User: The target is thioredoxin from Pseudomonadota: MSHLPHVFDATTETFETEVLQKSLQTPVLVDFWATWCGPCKTLGPMLEKLAGEYHGAFELAKVDVDKEQQIAAAFQIRSVPTVFLVKGGQIV

The starting nanobody, numbered sequentially along its chain, is: QVQLQESGGGLVQPGGSLRLSCAASGSILRYPIAGWYRQAPGKQREQVATITILRSTKYADSVKGRFTISRDNAKNTVYLQMNSLKPEDTAVYYCNARGFGAREGEGESWGQGTQVTVSS

Predicted complex (target, then binder):
């Protein structure tokens, strides 16, 4: 569980509610990452800082592609980091 | 804008099967919800089946156990496998893709339809 403001981990069980449905109210930036991904260690903290600095203008959902393989497959994630914006119930 | 094109319709005898395909011209992933709808002459368009980007499905009661919706996100294609077809299944079948929580007519794309006729 994340305690950073406006940052959360998304799981297969929560994705529709916490990303898709939430995006009807607030844009959700989705960060696909993995523990073995060097560039993710730079990008992740930068995105987390921005989410806090923007005071809820967007939420940051982090998806560990090794733990959430169903989400990664659905989005055809072939490399990390990969970032999507979800807004208005659509993937932009 | 995603454009959708249905195929696979035709004339089939009762008890037969058809597989409908819906090919998207762009990434179907933009729209987390895809579905099949049908409209018989003189009737309102009705939902047949829906499938989410994570492959959760819903079916109309009239088709449960006979129809199966699926999607292949890599091929930007949605399918409807129709088994044990009945004359009551005769309709134009439409593919739909829409955003999560979208109202009808908002943030959605429709195909032009493919005719399915179940008759002796």

Expert: Every structure described here, and every gain, loss or lack of effect, is a computational estimate rather than a measurement.

User: The first candidate has histidine in place of Tyr31 and serine in place of Pro32 in CDR1, plus arginine in place of Gly107 in CDR3. What happens?

Expert: Originally, Tyr31 rests against the target's Gln90, Pro32 contacts its Leu20, Gly89 and Ile91, and Gly107 just grazes Gln90. Predicted binding is greatly reduced, and the nanobody cannot be placed reliably. Losing proline's rigid, nonpolar ring may matter, but the substitutions cannot be judged separately. The starting design remains the parent sequence.

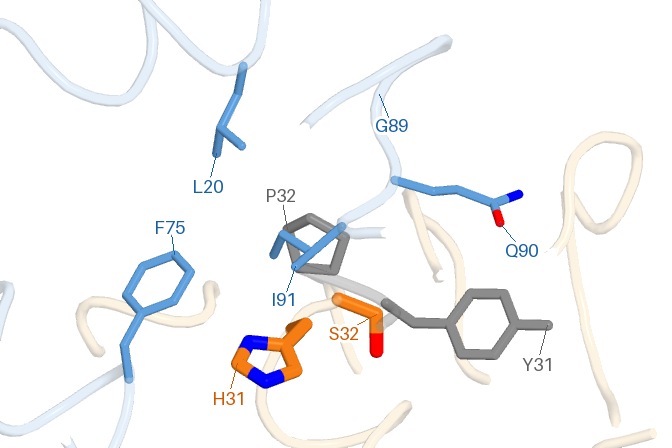
Serine at 32 and histidine at 31, overlaid on the parent's pose near the target's Leu20, Gln90 and Ile91, with old side chains gray, new ones orange and target residues blue. Each close-up shows one of several predicted models, with close polar atoms joined by dashes; the text counts only contacts that most of the models share.

User: What about leucine in place of Gly101 in CDR3?

Expert: This glycine only brushes the target's Leu24. The substitution is predicted to be highly deleterious, leaving no trustworthy binding arrangement. So faint a contact explains little; perhaps the loop needs glycine's flexibility or has no room for a side chain.

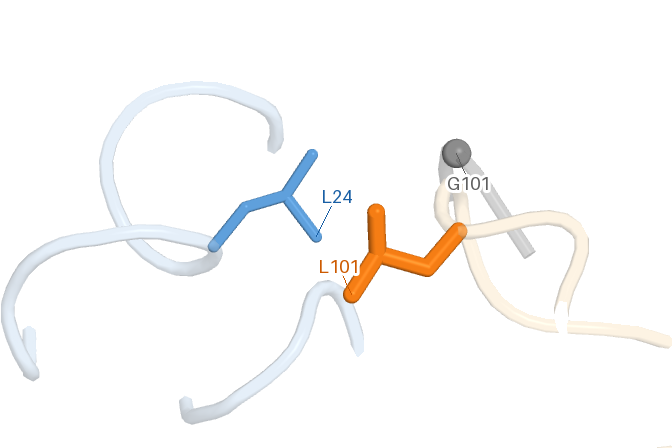
Leucine in place of Gly101, beside the target's Leu24.

User: And asparagine in place of its neighbor, Phe100?

Expert: Phe100 lies against the target's Glu16, Leu20, Gln21 and Gly89, and forms a backbone-to-backbone hydrogen bond with Gly89. The modelled interaction gets much weaker, with no dependable pose. A small polar amide probably cannot cover the surface that the aromatic ring does.

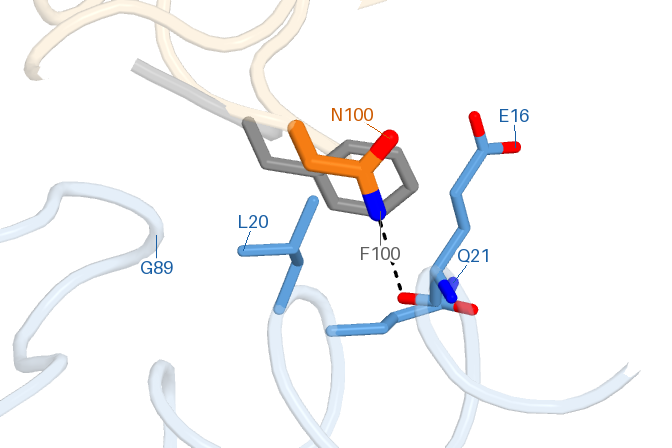
Asparagine in place of Phe100, with the target's Glu16, Leu20, Gln21 and Gly89.

User: Suppose we combine glycine in place of Arg30, methionine in place of Phe100 and serine in place of Gly107.

Expert: Arg30, in CDR1, hydrogen-bonds backbone to backbone with the target's Ile91, while Phe100 and Gly107 sit as before. Predicted binding is reduced. Gly30 keeps the backbone bond and Ser107 gains a hydrogen bond to the target's Gln90, but Met100 loses the contact with Glu16 while holding the others. That narrower coverage could be the cost, though no substitution is isolated here.

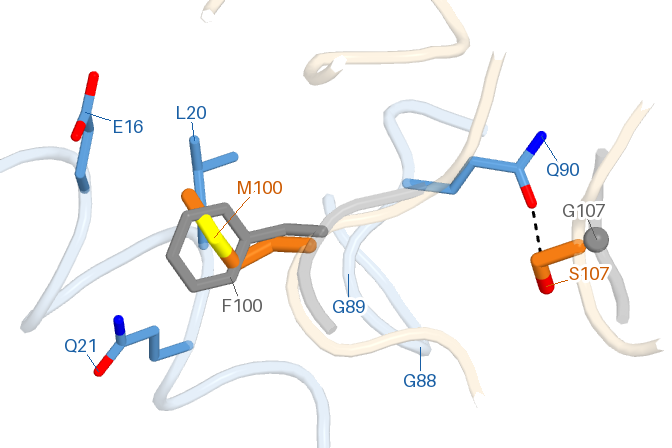
Methionine at 100 and serine at 107, near the target's Leu20, Gln21, Gly89 and Gln90.

User: How does glycine in place of Tyr31 fare?

Expert: Tyr31 leans on the target's Gln90. The substitution is predicted to be severely damaging, and the complex can no longer be modelled with confidence. Beyond removing that contact, exchanging a large ring for flexible glycine may loosen CDR1.

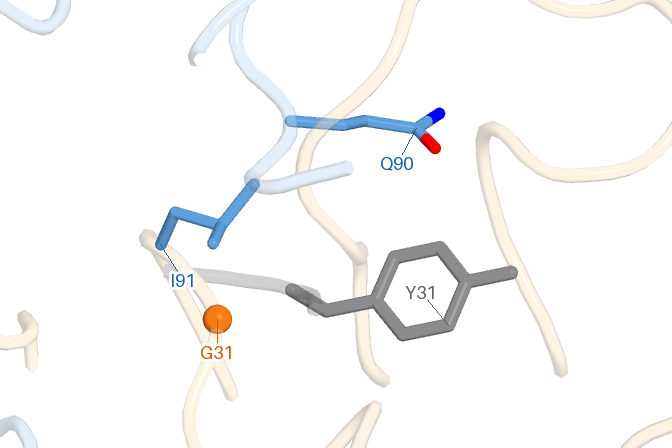
Glycine in place of Tyr31, overlaid on the parent's pose by the target's Gln90 and Ile91.

User: In CDR2, what does arginine in place of Ile53 do?

Expert: Ile53 makes a hydrophobic contact with the target's Phe75. With arginine, predicted binding falls sharply and no reliable pose emerges. A long, charged side chain is probably a poor match for this nonpolar spot.

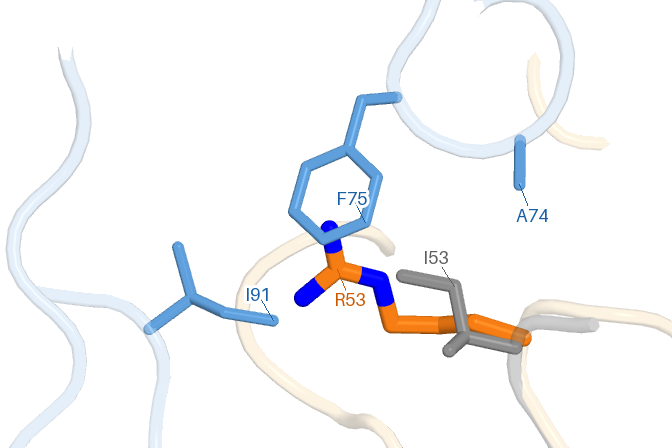
Arginine in place of Ile53, overlaid on the parent's pose near the target's Ala74, Phe75 and Ile91.

User: Consider leucine in place of Pro32, methionine in place of Phe100 and serine in place of Gly107.

Expert: Pro32 and Phe100 both touch the target's Leu20 and Gly89, and Gly107 skims Gln90. The combination is predicted to be strongly deleterious, and the nanobody's position becomes uncertain. The same Met100 and Ser107 still allowed a pose alongside Gly30, so suspicion falls on Leu32. Being hydrophobic may not be enough to replace proline's compact ring.

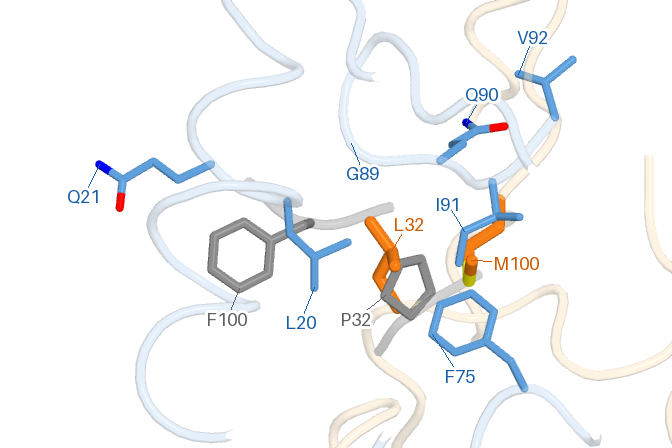
Methionine at 100 and leucine at 32, overlaid on the parent's pose near the target's Leu20, Gln21, Gly89 and Ile91.

User: What about glycine in place of Leu54 in CDR2?

Expert: Leu54 nestles against Phe15 and Ile71, both on target helices. The modelled interaction becomes far weaker, with no credible placement. Glycine presumably leaves this hydrophobic patch uncovered. The parent sequence is still the starting design.

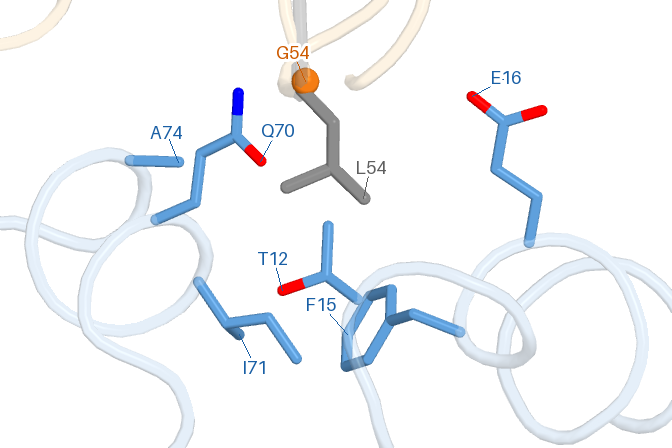
Glycine in place of Leu54, overlaid on the parent's pose near the target's Phe15 and Ile71.

User: Take arginine in place of Ser56 in CDR2, with proline in place of Gly99 and tryptophan in place of Phe100 in CDR3.

Expert: Ser56 hardly reaches the target's Glu16, Gly99 only skims Gly89 and Gln90, and Phe100 covers the patch around Leu20. Predicted binding is improved, and this candidate becomes the parent sequence.

Arg56 lies against Glu16, forms a salt bridge with it and hydrogen-bonds to the backbone of the target's Thr12. Pro99 settles against Gly89 and Gln90. Trp100 keeps phenylalanine's contacts and adds a hydrogen bond to Gln21. Elsewhere, the backbone of Leu54 gains a hydrogen bond to the target's Gln70, and Tyr31 loses its Gln90 contact. Charge pairing, a stiffer loop and a larger ring could each contribute.

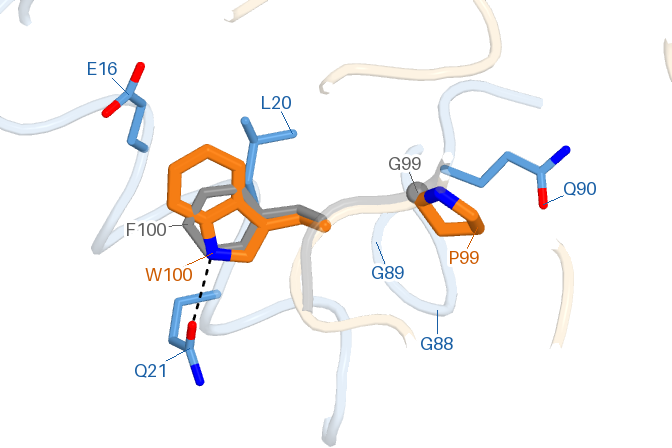
Tryptophan at 100 and proline at 99, with the target's Glu16, Leu20, Gln21, Gly89 and Gln90.

User: What follows from arginine in place of Thr52 in CDR2?

Expert: Thr52 hydrogen-bonds to the target's Glu16. The substitution is predicted to be advantageous and is carried forward. Arg52 forms a salt bridge with Glu16, while Arg56 stops lying against that residue and loses its bond to Thr12. A positive charge at 52 seems to suit the glutamate well enough to outweigh those losses.

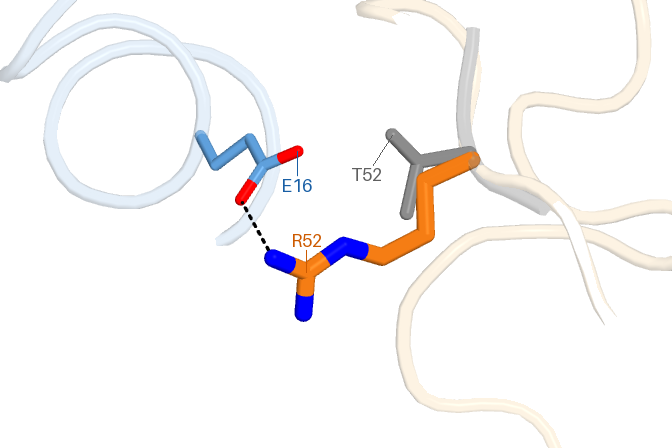
Arginine in place of Thr52, beside the target's Glu16.

User: And serine in place of Glu104 in CDR3?

Expert: Glu104 has no lasting contact with the target. Predicted binding is essentially unchanged. Serine makes no consistent contact either, which probably explains the indifference. The parent sequence keeps Glu104.

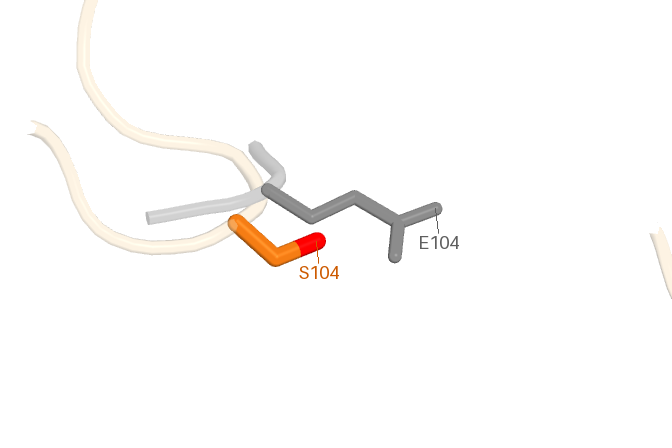
Serine in place of Glu104, with no target residue close enough to show.

User: How about glycine in place of Arg55 in CDR2?

Expert: Arg55 makes only glancing contact with the target's Ala74. The modelled interaction gets stronger, so Gly55 joins the parent sequence. It has no persistent contact with the target, and the contacts do not explain the gain. Glycine might let the loop turn more comfortably.

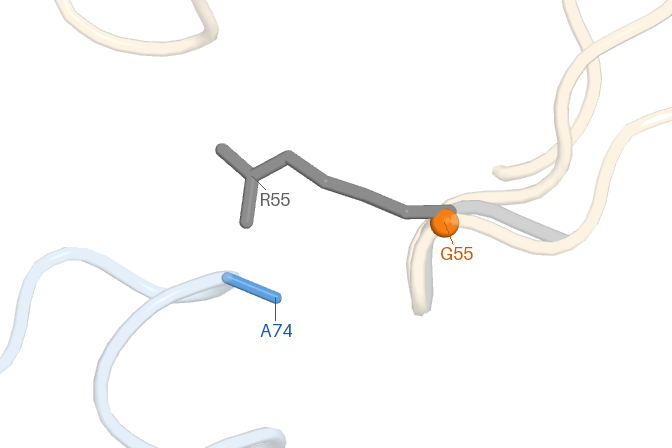
Glycine in place of Arg55, near the target's Ala74.

User: What if phenylalanine returns in place of Trp100?

Expert: Trp100 touches the target's Glu16, Leu20, Gln21 and Gly89, with hydrogen bonds to Gln21 and the Gly89 backbone. The reversal is predicted to be deleterious. Phenylalanine keeps all of this except the Gln21 bond, and Arg30 loses its close fit against the target's Gln90 and its backbone bond to Ile91. This comparison isolates a benefit of tryptophan, plausibly from its larger ring and that ring's NH donor.

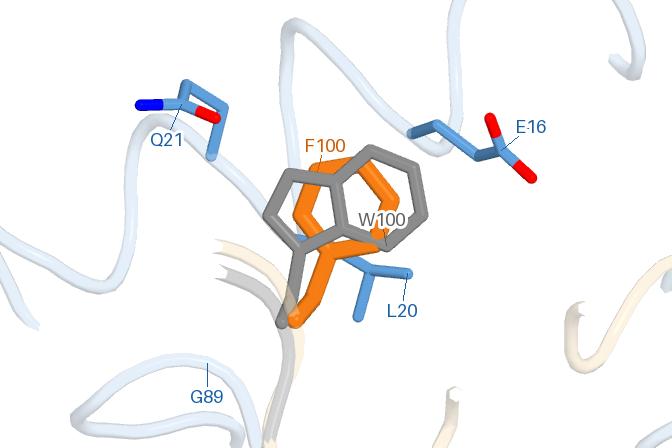
Phenylalanine in place of Trp100, with the target's Glu16, Leu20, Gln21 and Gly89.

User: And leucine in place of Trp100?

Expert: Tryptophan's ring spans the same patch, including the target's Glu16 and Gln21. With leucine, predicted binding is greatly reduced. Leu100 still touches Leu20, Gln21 and Gly89 and keeps the backbone bond, but the Glu16 contact and Gln21 hydrogen bond disappear. Arg30 also stops resting on Gln90. The site appears to need a broad ring as well as hydrophobicity.

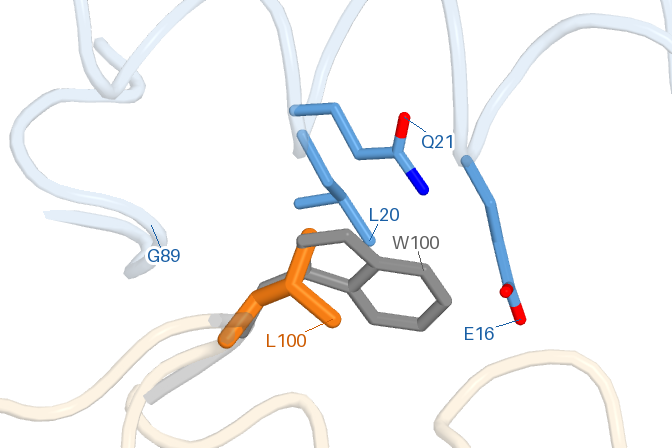
Leucine in place of Trp100, with the target's Glu16, Leu20, Gln21 and Gly89.

User: What does alanine in place of Arg30 do?

Expert: In the parent sequence, Arg30 lies along the target's Gln90, hydrogen-bonds to it and has the backbone bond with Ile91. The substitution is predicted to be tolerated, with no clear change. Ala30 only brushes those residues, so arginine's contacts seem to add little overall. Arg30 stays.

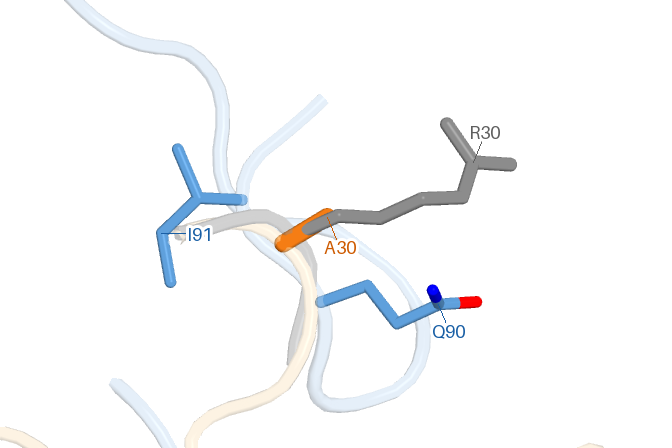
Alanine in place of Arg30, near the target's Gln90 and Ile91.

User: Suppose threonine goes back in place of Arg52.

Expert: Arg52 forms the salt bridge with the target's Glu16. On reverting it, the modelled interaction gets weaker. Thr52 touches and hydrogen-bonds to Glu16, and Arg56 again leans on that glutamate, pairs with its charge and bonds to the Thr12 backbone. Arg30 loses its backbone bond to Ile91. Arginine at 56 apparently cannot fully stand in for arginine at 52.

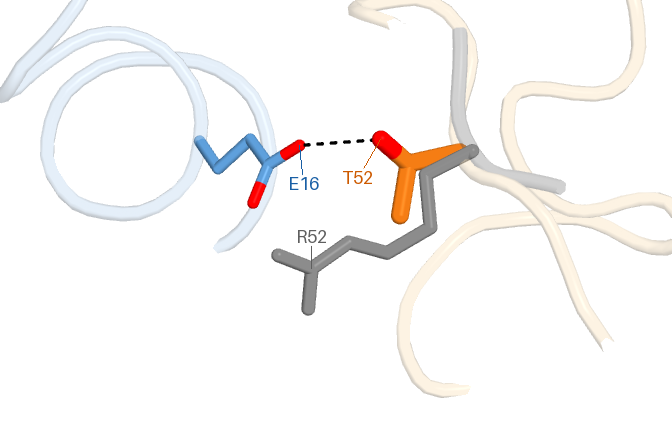
Threonine in place of Arg52, beside the target's Glu16.

User: What about isoleucine in place of Trp100?

Expert: Trp100 reaches from the target's helical Glu16, Leu20 and Gln21 across to Gly89 in a loop. The substitution is predicted to be very damaging. Ile100 retains the backbone bond but otherwise fits against only Leu20 and Gln21, without the Gln21 hydrogen bond. Arg52 moves against Glu16 and Arg56 gains a salt bridge to it, while Arg30 no longer rests on Gln90. The added contacts seem unable to make up for the missing ring.

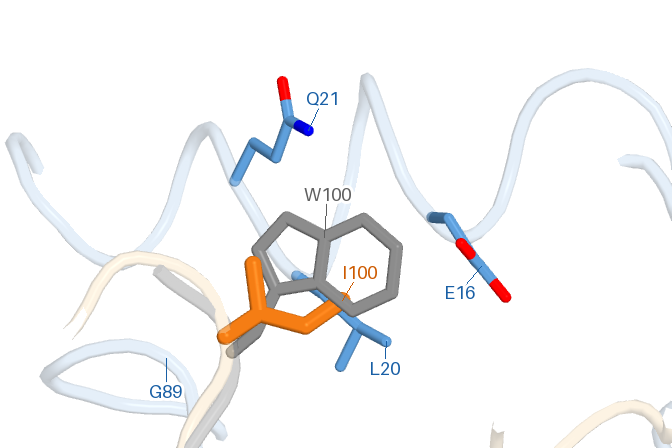
Isoleucine in place of Trp100, with the target's Glu16, Leu20, Gln21 and Gly89.

User: And lysine in place of Pro32?

Expert: Pro32 now sits against the target's Leu20 and Gly89. Predicted binding drops steeply. Lys32 makes no stable contact, and the interface shifts. Ile53 leaves the target's Phe75 for Glu16, Leu54 meets Thr12, Pro99 comes away from Gln90, and Arg30 loses its bond to Ile91. Together with the serine and leucine candidates, this suggests that the position needs proline's compact, rigid shape.

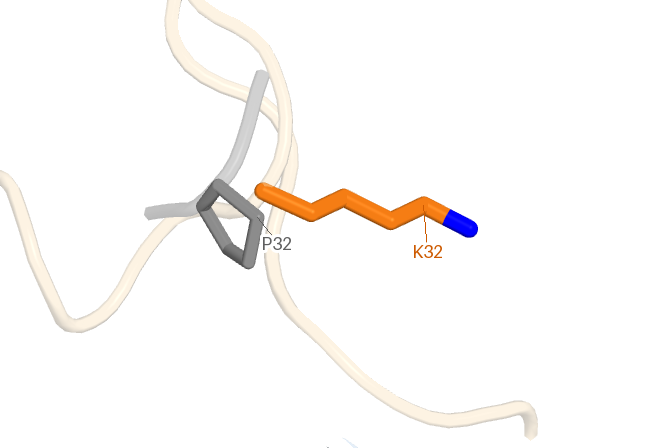
Lysine in place of Pro32, with the parent overlaid on the new pose and no target residue close enough to show.

User: Which design comes out best overall?

Expert: It is the parent sequence carrying Arg52, Gly55, Arg56, Pro99 and Trp100. Its predicted binding is far stronger than the starting design's, and its interface is modelled with confidence.

Its sequence is: QVQLQESGGGLVQPGGSLRLSCAASGSILRYPIAGWYRQAPGKQREQVATIRILGRTKYADSVKGRFTISRDNAKNTVYLQMNSLKPEDTAVYYCNARPWGAREGEGESWGQGTQVTVSS

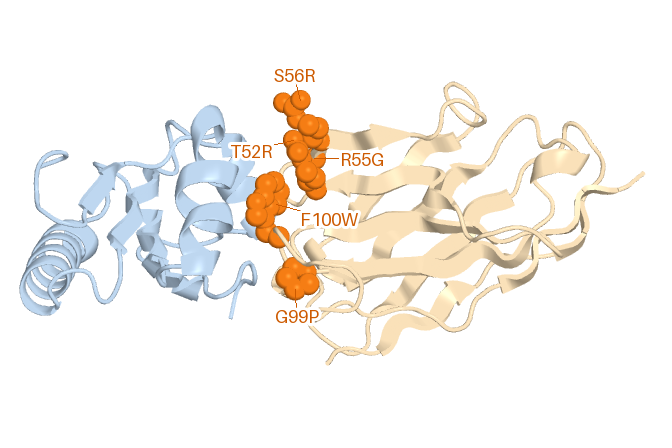
The whole final complex, with the target pale blue, the nanobody pale orange and side chains that differ from the start as orange spheres.

User: What does this target want from a binder?

Expert: The predictions favor a large aromatic residue at binder position 100, preferably tryptophan, covering the target's Glu16, Leu20, Gln21 and Gly89 and hydrogen-bonding to Gln21. They favor proline at 32 against Leu20 and Gly89, hydrophobic Ile53 against Phe75, hydrophobic Leu54 against Phe15 and Ile71, and arginine at 52 to pair with Glu16. Glycine is preferred to arginine at 55. The binder's Arg56 and Pro99 belong to an improved combination but are not tested alone. Its Leu29 also touches the target's Phe75, and its framework residues Asn73 and Ala74 hydrogen-bond to the target's Gln76, though none of these is varied.

Binder positions 30 and 104 appear forgiving. The predictions argue against smaller or nonaromatic residues at 100, replacing Pro32, a positive charge at 53, glycine at 31 or 54, and a bulky side chain at 101.